Biochemist: The binder covers an arginine-rich surface of loops and strands on RNA 2',3'-cyclic phosphodiesterase from Actinomycetota.

The target sequence is: MRAFFAVLPPSSAHEDLVAHLQPRRDADTGRDWRWTREEHLHLTLAFLPDLPDRAEDPLVESVSAWAARQEPAPLSLGGAGAFPDPGGAKVIWIGVDEGGAGSLRAWSRSLRDHANHAGAEVDGQRFTPHVTVARSSRRRPAGRWVQALDAYRGPRFVVEEIVLIASHLGQGAGGSPRYEVRHRFPLGGPVGG

The starting minibinder is: MKFKLEYNYDPEARMLIMSWLKVEEMKKNGASNEEVKKFIRKFFKEEPEDREFDLKDYEEEFL

Predicted structure:
């Protein structure tokens, strides 16, 4: 199963980001970029290209126990970047505040360990928290887009759960992936701050 | 060959970055334009992102 752990921004943060992106989407008159569908906006914590079917239940069990011991954490979306780089990008993304980044990195590291213990690999050597907002099939100059978006500062919110999502390629609107929330993992402690 | 991805890409971004890295490696190792085109068409046929993906635009980046 193609799956990933993620944070889904709550309605207030999601709506703020969507409203901020709309003028930028409208300004892309050449249609150089595929702007992420609003229902797909998310923060990936760990991507599992192949979660074996027999590994799902043990993984869910261990992550549930772990999540119950974590504290909900504050986070705000803001800042921008590009992959692989702004001079020739395939992806434009929105970042997070520095404190939020620390919490997300710690959770991502733990989720990788739980996945590995259950027999599933997690992609990527480094964790850079990001919300992908636009994609291009070819590398394109994105420096001006990143500069414009880097000023974004979203509302502060509390991350109260992590989700496991299955990605069903080609089954969504317009041939996009269909995301299925397989499990929700409430973070079990009081907000520490 | 096993790639070590630098970042924890989201699922859709991963497809674009992985395919780009594989093509760069193929070209570094002397792959022809036809071999690269065949790889790209196979890769995205087996793991489609969405119908709005411009496969022709992608191929023209490398060829």
């Amino acid at each position: 199963m193609r799956a990933f752990f993620a944070v889904l921004p709550p309605s207030s943060a999601h709506e703020d980001l969507v409203a901020h992106l709309q003028p930028r989407r409208d300004a892309d008159t050449g249609r150089d970029w595929r702007w992420t569908r609003e229902e797909h906006l998310h923060l990936t914590l760990a991507f599992l290209p192949d979660l074996p079917d027999r590994a799902e239940d043990p993984l869910v069990e261990s992550v549930s126990a772990w999540a119950a011991r974590q504290e909900p954490a504050p986070l705000s979306l803001g800042g921008a970047g590009a992959f692989p780089d702004p001079g020739g990008a395939k992806v434009i993304w929105i970042g997070v505040d520095e404190g939020g980044a620390g919490s997300l990195r710690a959770w991502s590291r733990s989720l990788r360990d739980h996945a590995n213990h259950a027999g599933a690999e997690v992609d990527g050597q480094r964790f850079t928290p990001h919300v992908t907002v636009a994609r291009s099939s070819r590398r394109r100059p994105a420096g001006r887009w990143v500069q414009a978006l880097d000023a974004y500062r979203g509302p502060r919110f509390v991350v109260e759960e992590i989700v496991l999502i299955a990605s069903h390629l080609g089954q969504g609107a317009g041939g996009s992936p269909r995301y299925e929330v397989r499990h929700r993992f409430p973070l079990g402690g009081p907000v520490g701050g | 060959m096993k790639f070590k991805l630098e970042y924890n890409y989201d699922p859709e971004a991963r497809m674009l970055i992985m395919s780009w890295l594989k093509v760069e490696e193929m070209k570094k190792n002397g792959a022809s334009n036809e071999e690269v085109k065949k790889f790209i068409r196979k890769f995205f046929k087996e793991e489609p992102e969405d119908r709005e993906f411009d496969l022709k635009d992608y191929e023209e980046e490398f060829l």

Structural biologist: Its opening loop runs along target residues 125–128, helix 1 lies against Phe47 and Arg135 of the target, and helix 3 faces more arginines. Every structure and binding effect here is computed, not measured.

Biochemist: Each design is compared with the best so far, the parent. Would D10E/I17L/Y58N be predicted to strengthen the grip?

Structural biologist: No, it weakens it greatly. In the parent, Asp10 hydrogen-bonds to target His130 and Thr132, while Ile17 and Tyr58 rest on target Phe83 and Ser137. The variant has no reliable placement. Glutamate may crowd position 10, but any of the substitutions could be responsible.

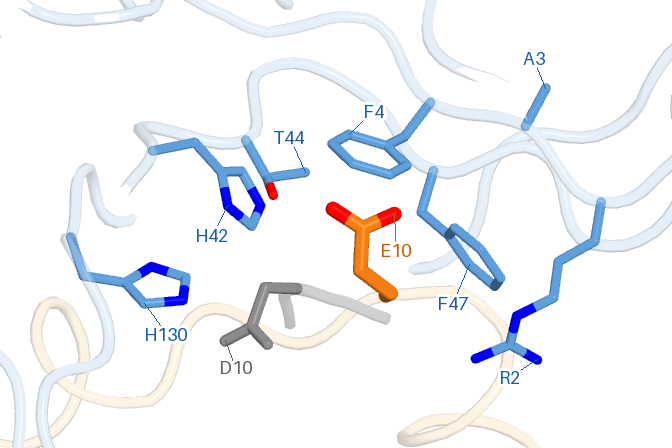
D10E overlaid on the parent's pose near target His42, Thr44 and His130, with old side chains gray, new ones orange and target residues blue. Dashes in these pictures mark polar contacts in a single prediction; only those that persist from model to model count as bonds in the text.

Biochemist: What is the expected affinity change for E6Q/N8Q?

Structural biologist: None to speak of, so the parent stays. Gln6 gives up the salt bridge to target Arg126, and Gln8 trades hydrogen bonds to the target backbone at Thr44 and Thr128 for bonding at Gln125. Both keep their main-chain pairing with Arg126, which may explain the tolerance.

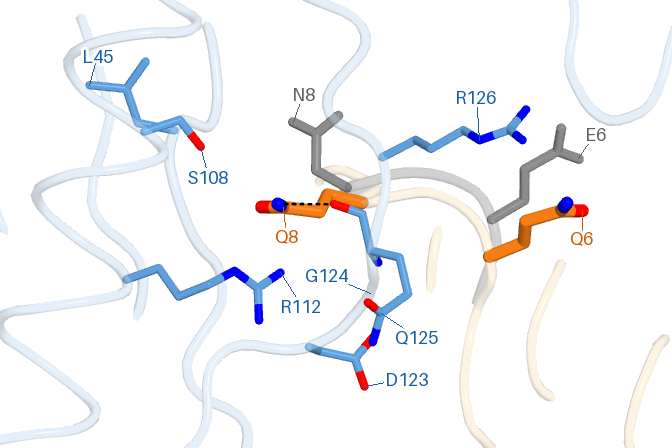
E6Q/N8Q beside target Gly124, Gln125 and Arg126.

Biochemist: Which is modelled to bind more tightly, F3Y/D10A/K38E or the parent?

Structural biologist: The variant, which becomes the parent. Ala10 loses the aspartate's hydrogen bonds and only grazes target His130 and Thr132, while binder Tyr9 gains packing on target Val91. Positions 3 and 38 make no lasting contact before or after. Avoiding a partly buried charge at 10 may help, though that substitution isn't isolated.

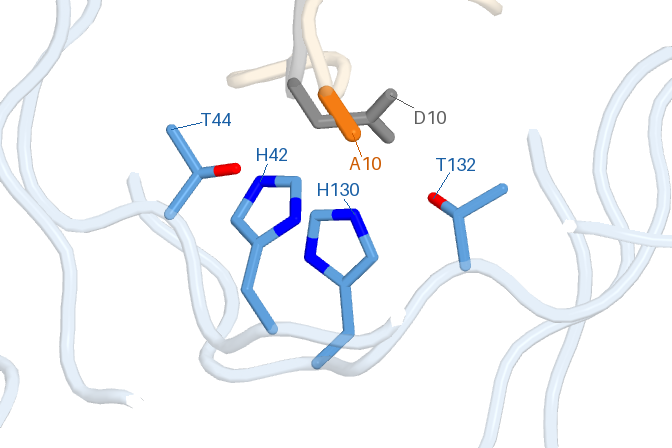
D10A among target His42, Thr44, His130 and Thr132.

Biochemist: Is A13L/D54E/E60L predicted to be neutral?

Structural biologist: No, it's very detrimental, and the binding mode becomes uncertain. In the parent, Ala13 brushes target Val91 and Arg135, Asp54 hydrogen-bonds to target Ser137, and Glu60 pairs with target Arg138. Leucine adds bulk in helix 1 and removes that charge pairing in helix 3; either could matter.

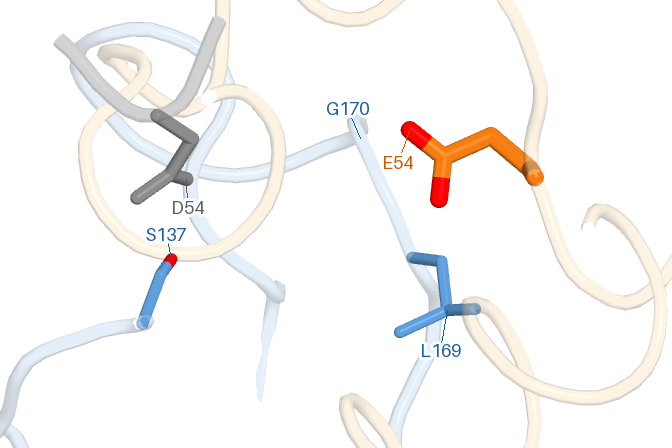
D54E overlaid on the parent's pose near target Ser137 and Leu169.

Biochemist: Identify the computed impact of E6R/E49D on binding strength.

Structural biologist: It falls sharply, with no convincing complex. Binder Glu6 and Glu49 form salt bridges to target Arg126 and Arg37. Since neutral Gln6 is tolerated, I suspect repulsion between the arginines, or aspartate's shorter reach at 49.

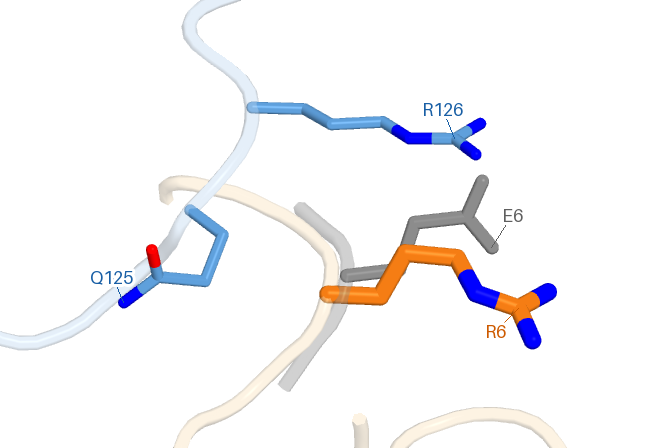
E6R beside target Gln125 and Arg126.

Biochemist: How's predicted binding affected by N8A/D50E?

Structural biologist: Very negatively, leaving no dependable pose. Binder Asn8 packs against target Phe127 and hydrogen-bonds to the Thr128 backbone, a bond alanine's side chain cannot make. Binder Asp50 bridges target Arg34 and Arg135, where an extra methylene might misplace the charge.

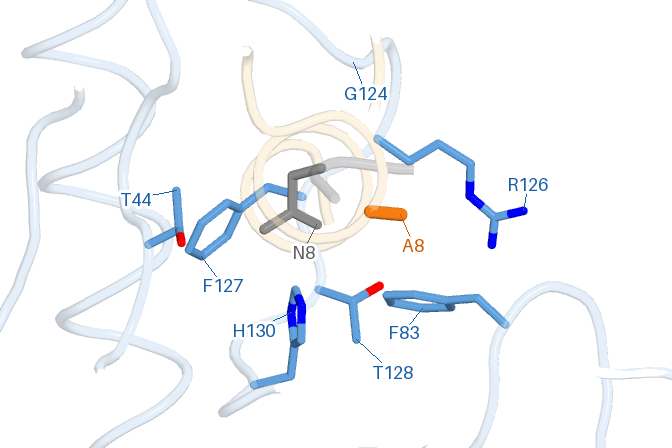
N8A overlaid on the parent's pose near target Arg126, Phe127 and Thr128.

Biochemist: Would Y7L/N8W tighten the modelled grip?

Structural biologist: No, it loosens it drastically, and the binder finds no clear seat. Leucine replaces the Tyr7 ring lying on target Phe83 and Pro84. Tryptophan replaces the small Asn8 amide, and may be too large for a loop running so close to the target backbone.

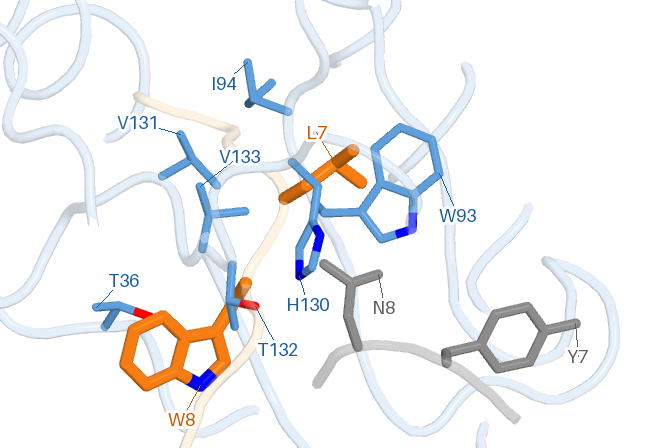
Y7L/N8W overlaid on the parent's pose near target Trp93, His130 and Thr132.

Biochemist: What affinity change is expected from N8Y/D50E?

Structural biologist: A large decrease, again without a trustworthy structure. Tyrosine removes the amide that bonds to target Thr128, and glutamate lengthens the acid between target Arg34 and Arg135. This design shares D50E with the Ala8 variant, so position 8 can't be blamed alone.

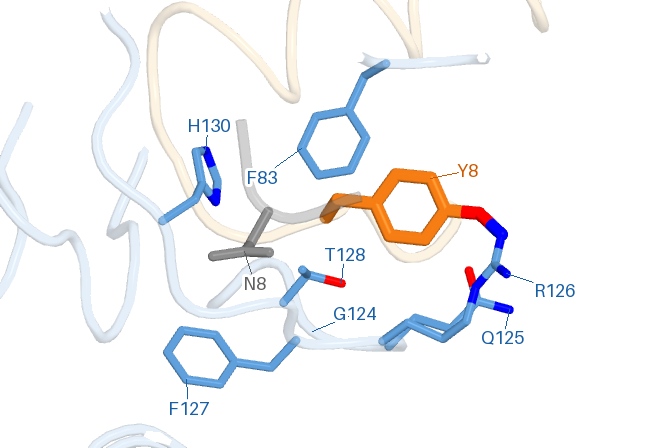
N8Y near target Arg126, Phe127 and Thr128.

Biochemist: Compare E47M/D54M with the parent: which is predicted to bind more tightly?

Structural biologist: The variant, by a wide margin, and it becomes the parent. Binder Glu47 hardly reaches target Leu169, whereas Met47 packs against it. Met54 loses the hydrogen bond to target Ser137 but keeps the packing, and binder Asp57 gains a bond to that serine's backbone. A flexible nonpolar chain plausibly suits the leucine better than a carboxylate, though the methionines share the credit.

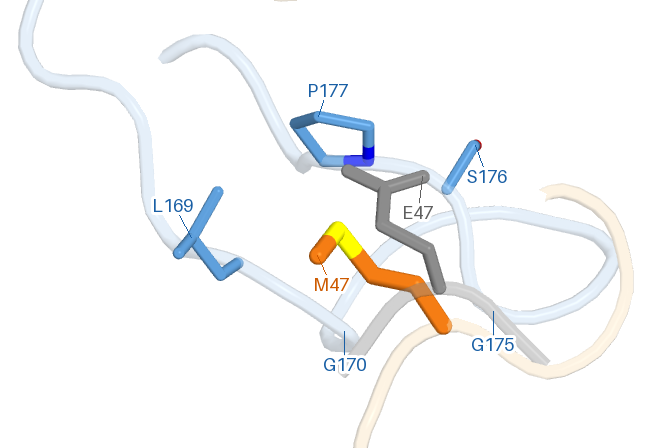
E47M beside target Leu169, Gly175 and Pro177.

Biochemist: Is N8Y/K56I/E61L neutral in the predictions?

Structural biologist: No, it's severely detrimental, and the placement is unresolved. Besides the Asn8 amide, it removes Lys56, which hydrogen-bonds to the target backbone at Gly30 and Arg31, and Glu61, which pairs with target Arg138. Isoleucine and leucine side chains can't supply those polar interactions.

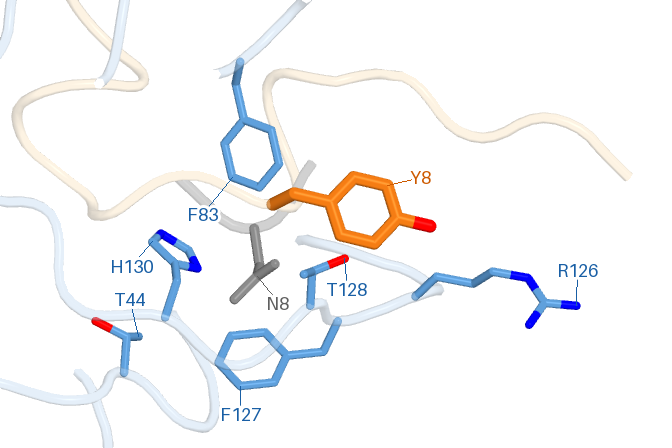
N8Y near target Thr44, Phe127 and Thr128.

Biochemist: What impact does E12M/L16Q have on computed binding strength?

Structural biologist: It decreases. Met12 still packs on target Arg135 and Pro177 but lacks glutamate's salt bridge. Gln16 hydrogen-bonds to target Arg135 and Ser136, yet loses leucine's packing on Ser136 and Ser137. The new hydrogen bonds apparently don't repay those losses.

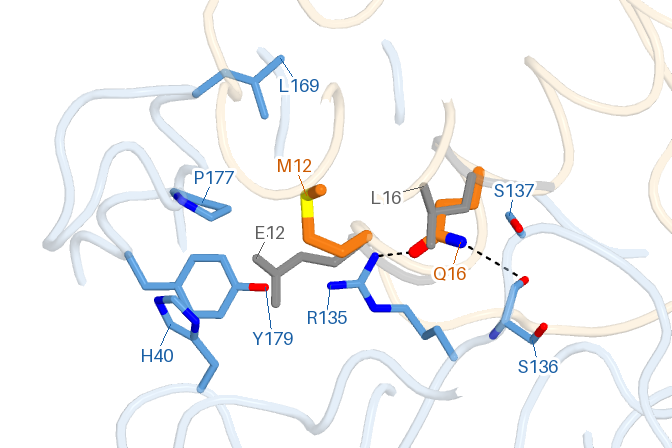
E12M/L16Q near target Arg135, Ser136 and Pro177.

Biochemist: How's modelled binding affected by A13L/D50E/E60D?

Structural biologist: Very negatively. Leu13 adds contact with target Val91, and Glu50 keeps the salt bridges to target Arg34 and Arg135, so contacts there don't explain it. Asp60 loses the bridge to target Arg138 and sits near target Asp32, where like charges may repel.

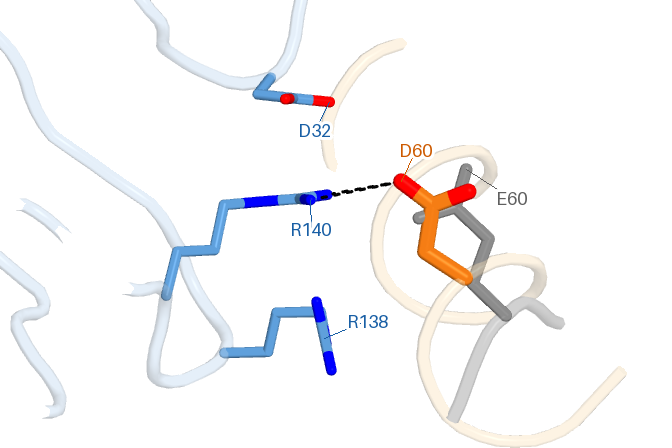
E60D among target Asp32, Arg138 and Arg140.

Biochemist: Would D50P/F53L be expected to strengthen the grip?

Structural biologist: No, it weakens it. Pro50 touches target Arg34 but cannot pair with the arginines as aspartate does. Binder Phe53 spreads across target Asp32, Trp33, Arg34 and Ser136, while leucine reaches only Arg34. Lost charge and lost ring surface may both contribute.

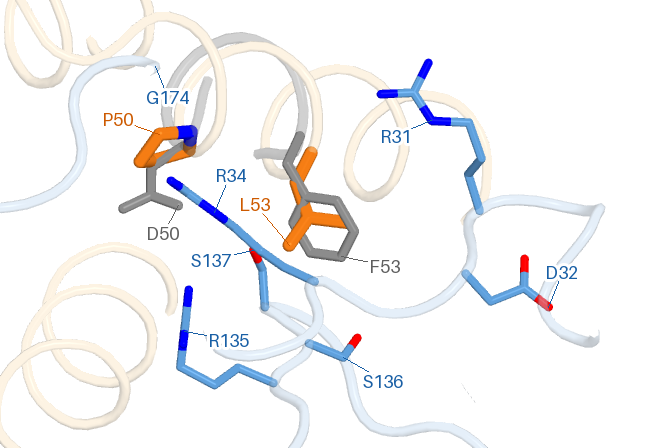
D50P/F53L near target Asp32, Arg34 and Arg135.

Biochemist: What is the expected affinity change for K4G/E6W/I17D?

Structural biologist: A large decrease. Gly4 loses a marginal contact, and Asp17 turns packing on target Lys90 into an ion pair. Trp6 leaves target Arg126 for Phe83, Lys90 and Val91, while binder Tyr7 loses Phe83 and Pro84. The loop appears rearranged, forfeiting main-chain bonds to target Gln125 and Arg126.

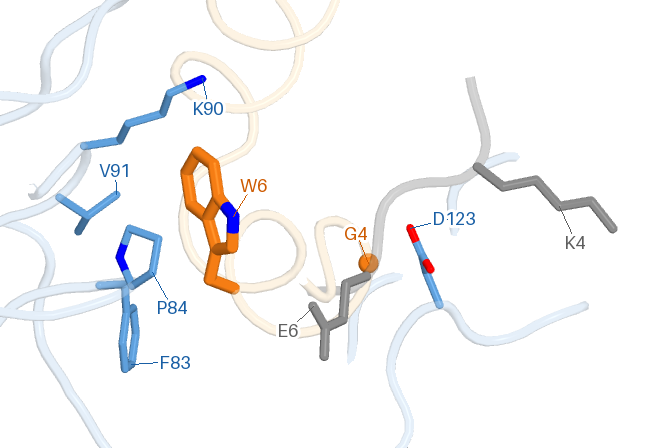
K4G/E6W near target Phe83, Lys90 and Val91, with the parent overlaid on the new pose.

Biochemist: Which is predicted to hold tighter, E6D/A10G/F53A or the parent?

Structural biologist: The parent. Asp6 keeps its main-chain bond to target Arg126 but not the salt bridge, Gly10 only skims target Thr44, and Ala53 retains just target Arg34 from the ring's footprint. Gln6 manages without that bridge, so I lean toward the missing ring or glycine's flexibility.

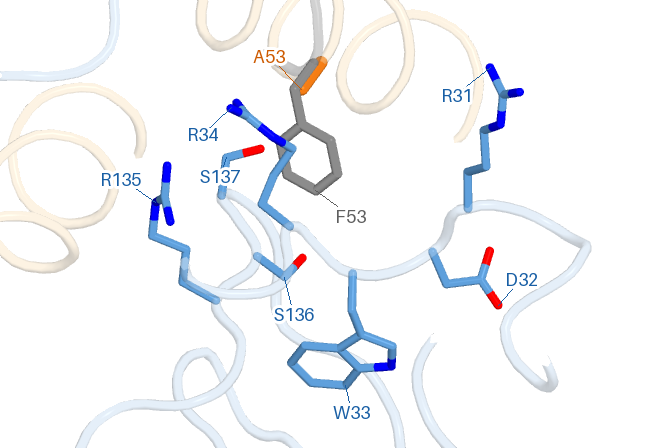
F53A near target Asp32, Trp33, Arg34 and Ser136.

Biochemist: Is P11A/A13M/F53N neutral for computed binding?

Structural biologist: No, it's strongly detrimental. Ala11 preserves proline's contacts with target Arg2, Phe4 and Phe47, though not its rigidity. Met13 extends beyond target Arg135 to Lys90 and Val91, while Asn53 keeps only target Arg34. Binder Leu16 loses target Ser136 and Ser137, so the extra contact at 13 may come at the cost of fit nearby.

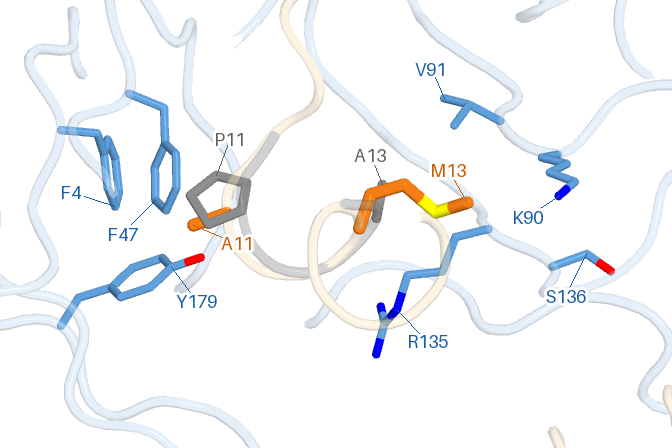
P11A/A13M near target Phe4, Phe47, Val91 and Arg135.

Biochemist: Identify the predicted impact of L5Y/F53H/M54N.

Structural biologist: Binding strength decreases. Tyr5 adds packing on target Asp123, and His53 keeps phenylalanine's contacts while hydrogen-bonding to the target's Asp32 backbone. Asn54, however, scarcely meets target Ser137, and binder Met47 loses target Leu169. Poorer methionine-site packing could explain it, as could the more polar ring.

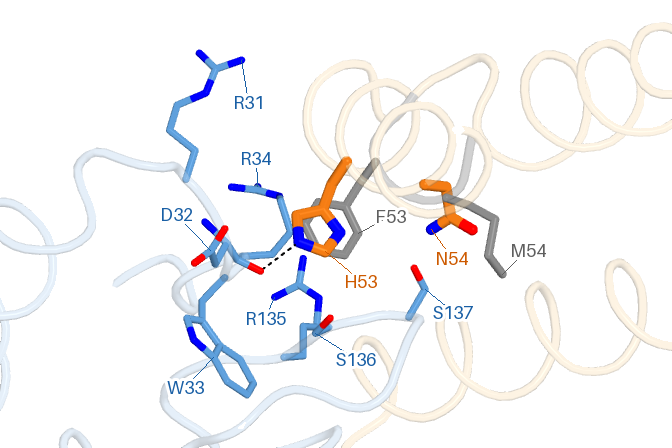
F53H/M54N near target Asp32, Trp33 and Ser137.

Biochemist: How's expected binding affected by Y9K/E12R?

Structural biologist: Very negatively, with no credible arrangement. Lysine replaces the Tyr9 ring on target Phe83 and Val91, and arginine reverses the charge that pairs with target Arg135. Both add positive charge against an already basic surface, which probably repels them.

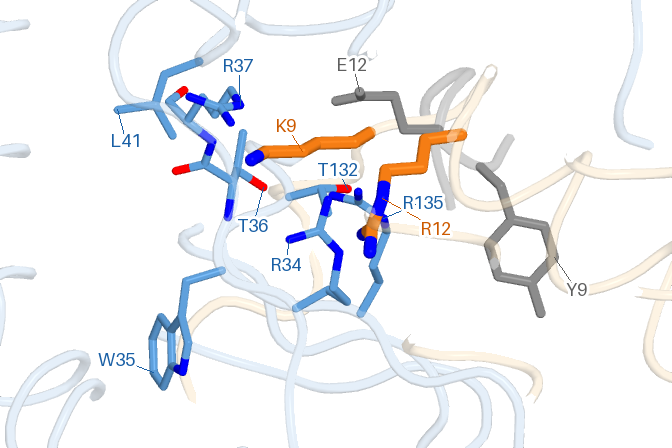
Y9K/E12R overlaid on the parent's pose near target Arg34, Thr132 and Arg135.

Biochemist: Which design comes out best overall?

Structural biologist: The one carrying F3Y/D10A/K38E/E47M/D54M, predicted to bind far better than the start, with a confidently modelled interface.

Its sequence is: MKYKLEYNYAPEARMLIMSWLKVEEMKKNGASNEEVKEFIRKFFKEMPEDREFMLKDYEEEFL

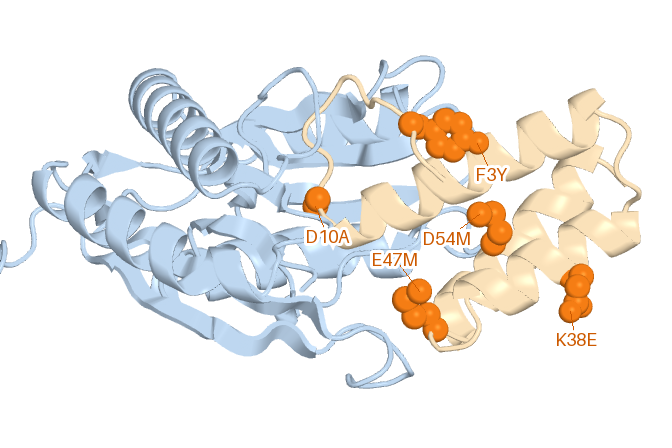
The final complex, with the target pale blue, the binder pale orange and side chains that differ from the start as orange spheres.

Biochemist: So what does this target want from a binder?

Structural biologist: The substitutions come in groups, so single-position advice is inference. The predictions favor a binder loop paired with the backbone of target Gln125 and Arg126, with an amide at 8 and tyrosines at 7 and 9 on target Phe83. In helix 1, they favor alanine at 10 and 13, Pro11 on target Phe4 and Phe47, and Glu12 and Leu16 against target Arg135.

Further along the binder, they favor methionines at 47 and 54, against target Leu169 and Ser137, and Phe53 across target residues 32–34. Acids should meet the target's arginines, notably binder Asp50 and Glu60 at their present lengths. They disfavor positive charge at 6, 9 or 12, aromatics at 8, bulk at 13 and loss of the ring at 53.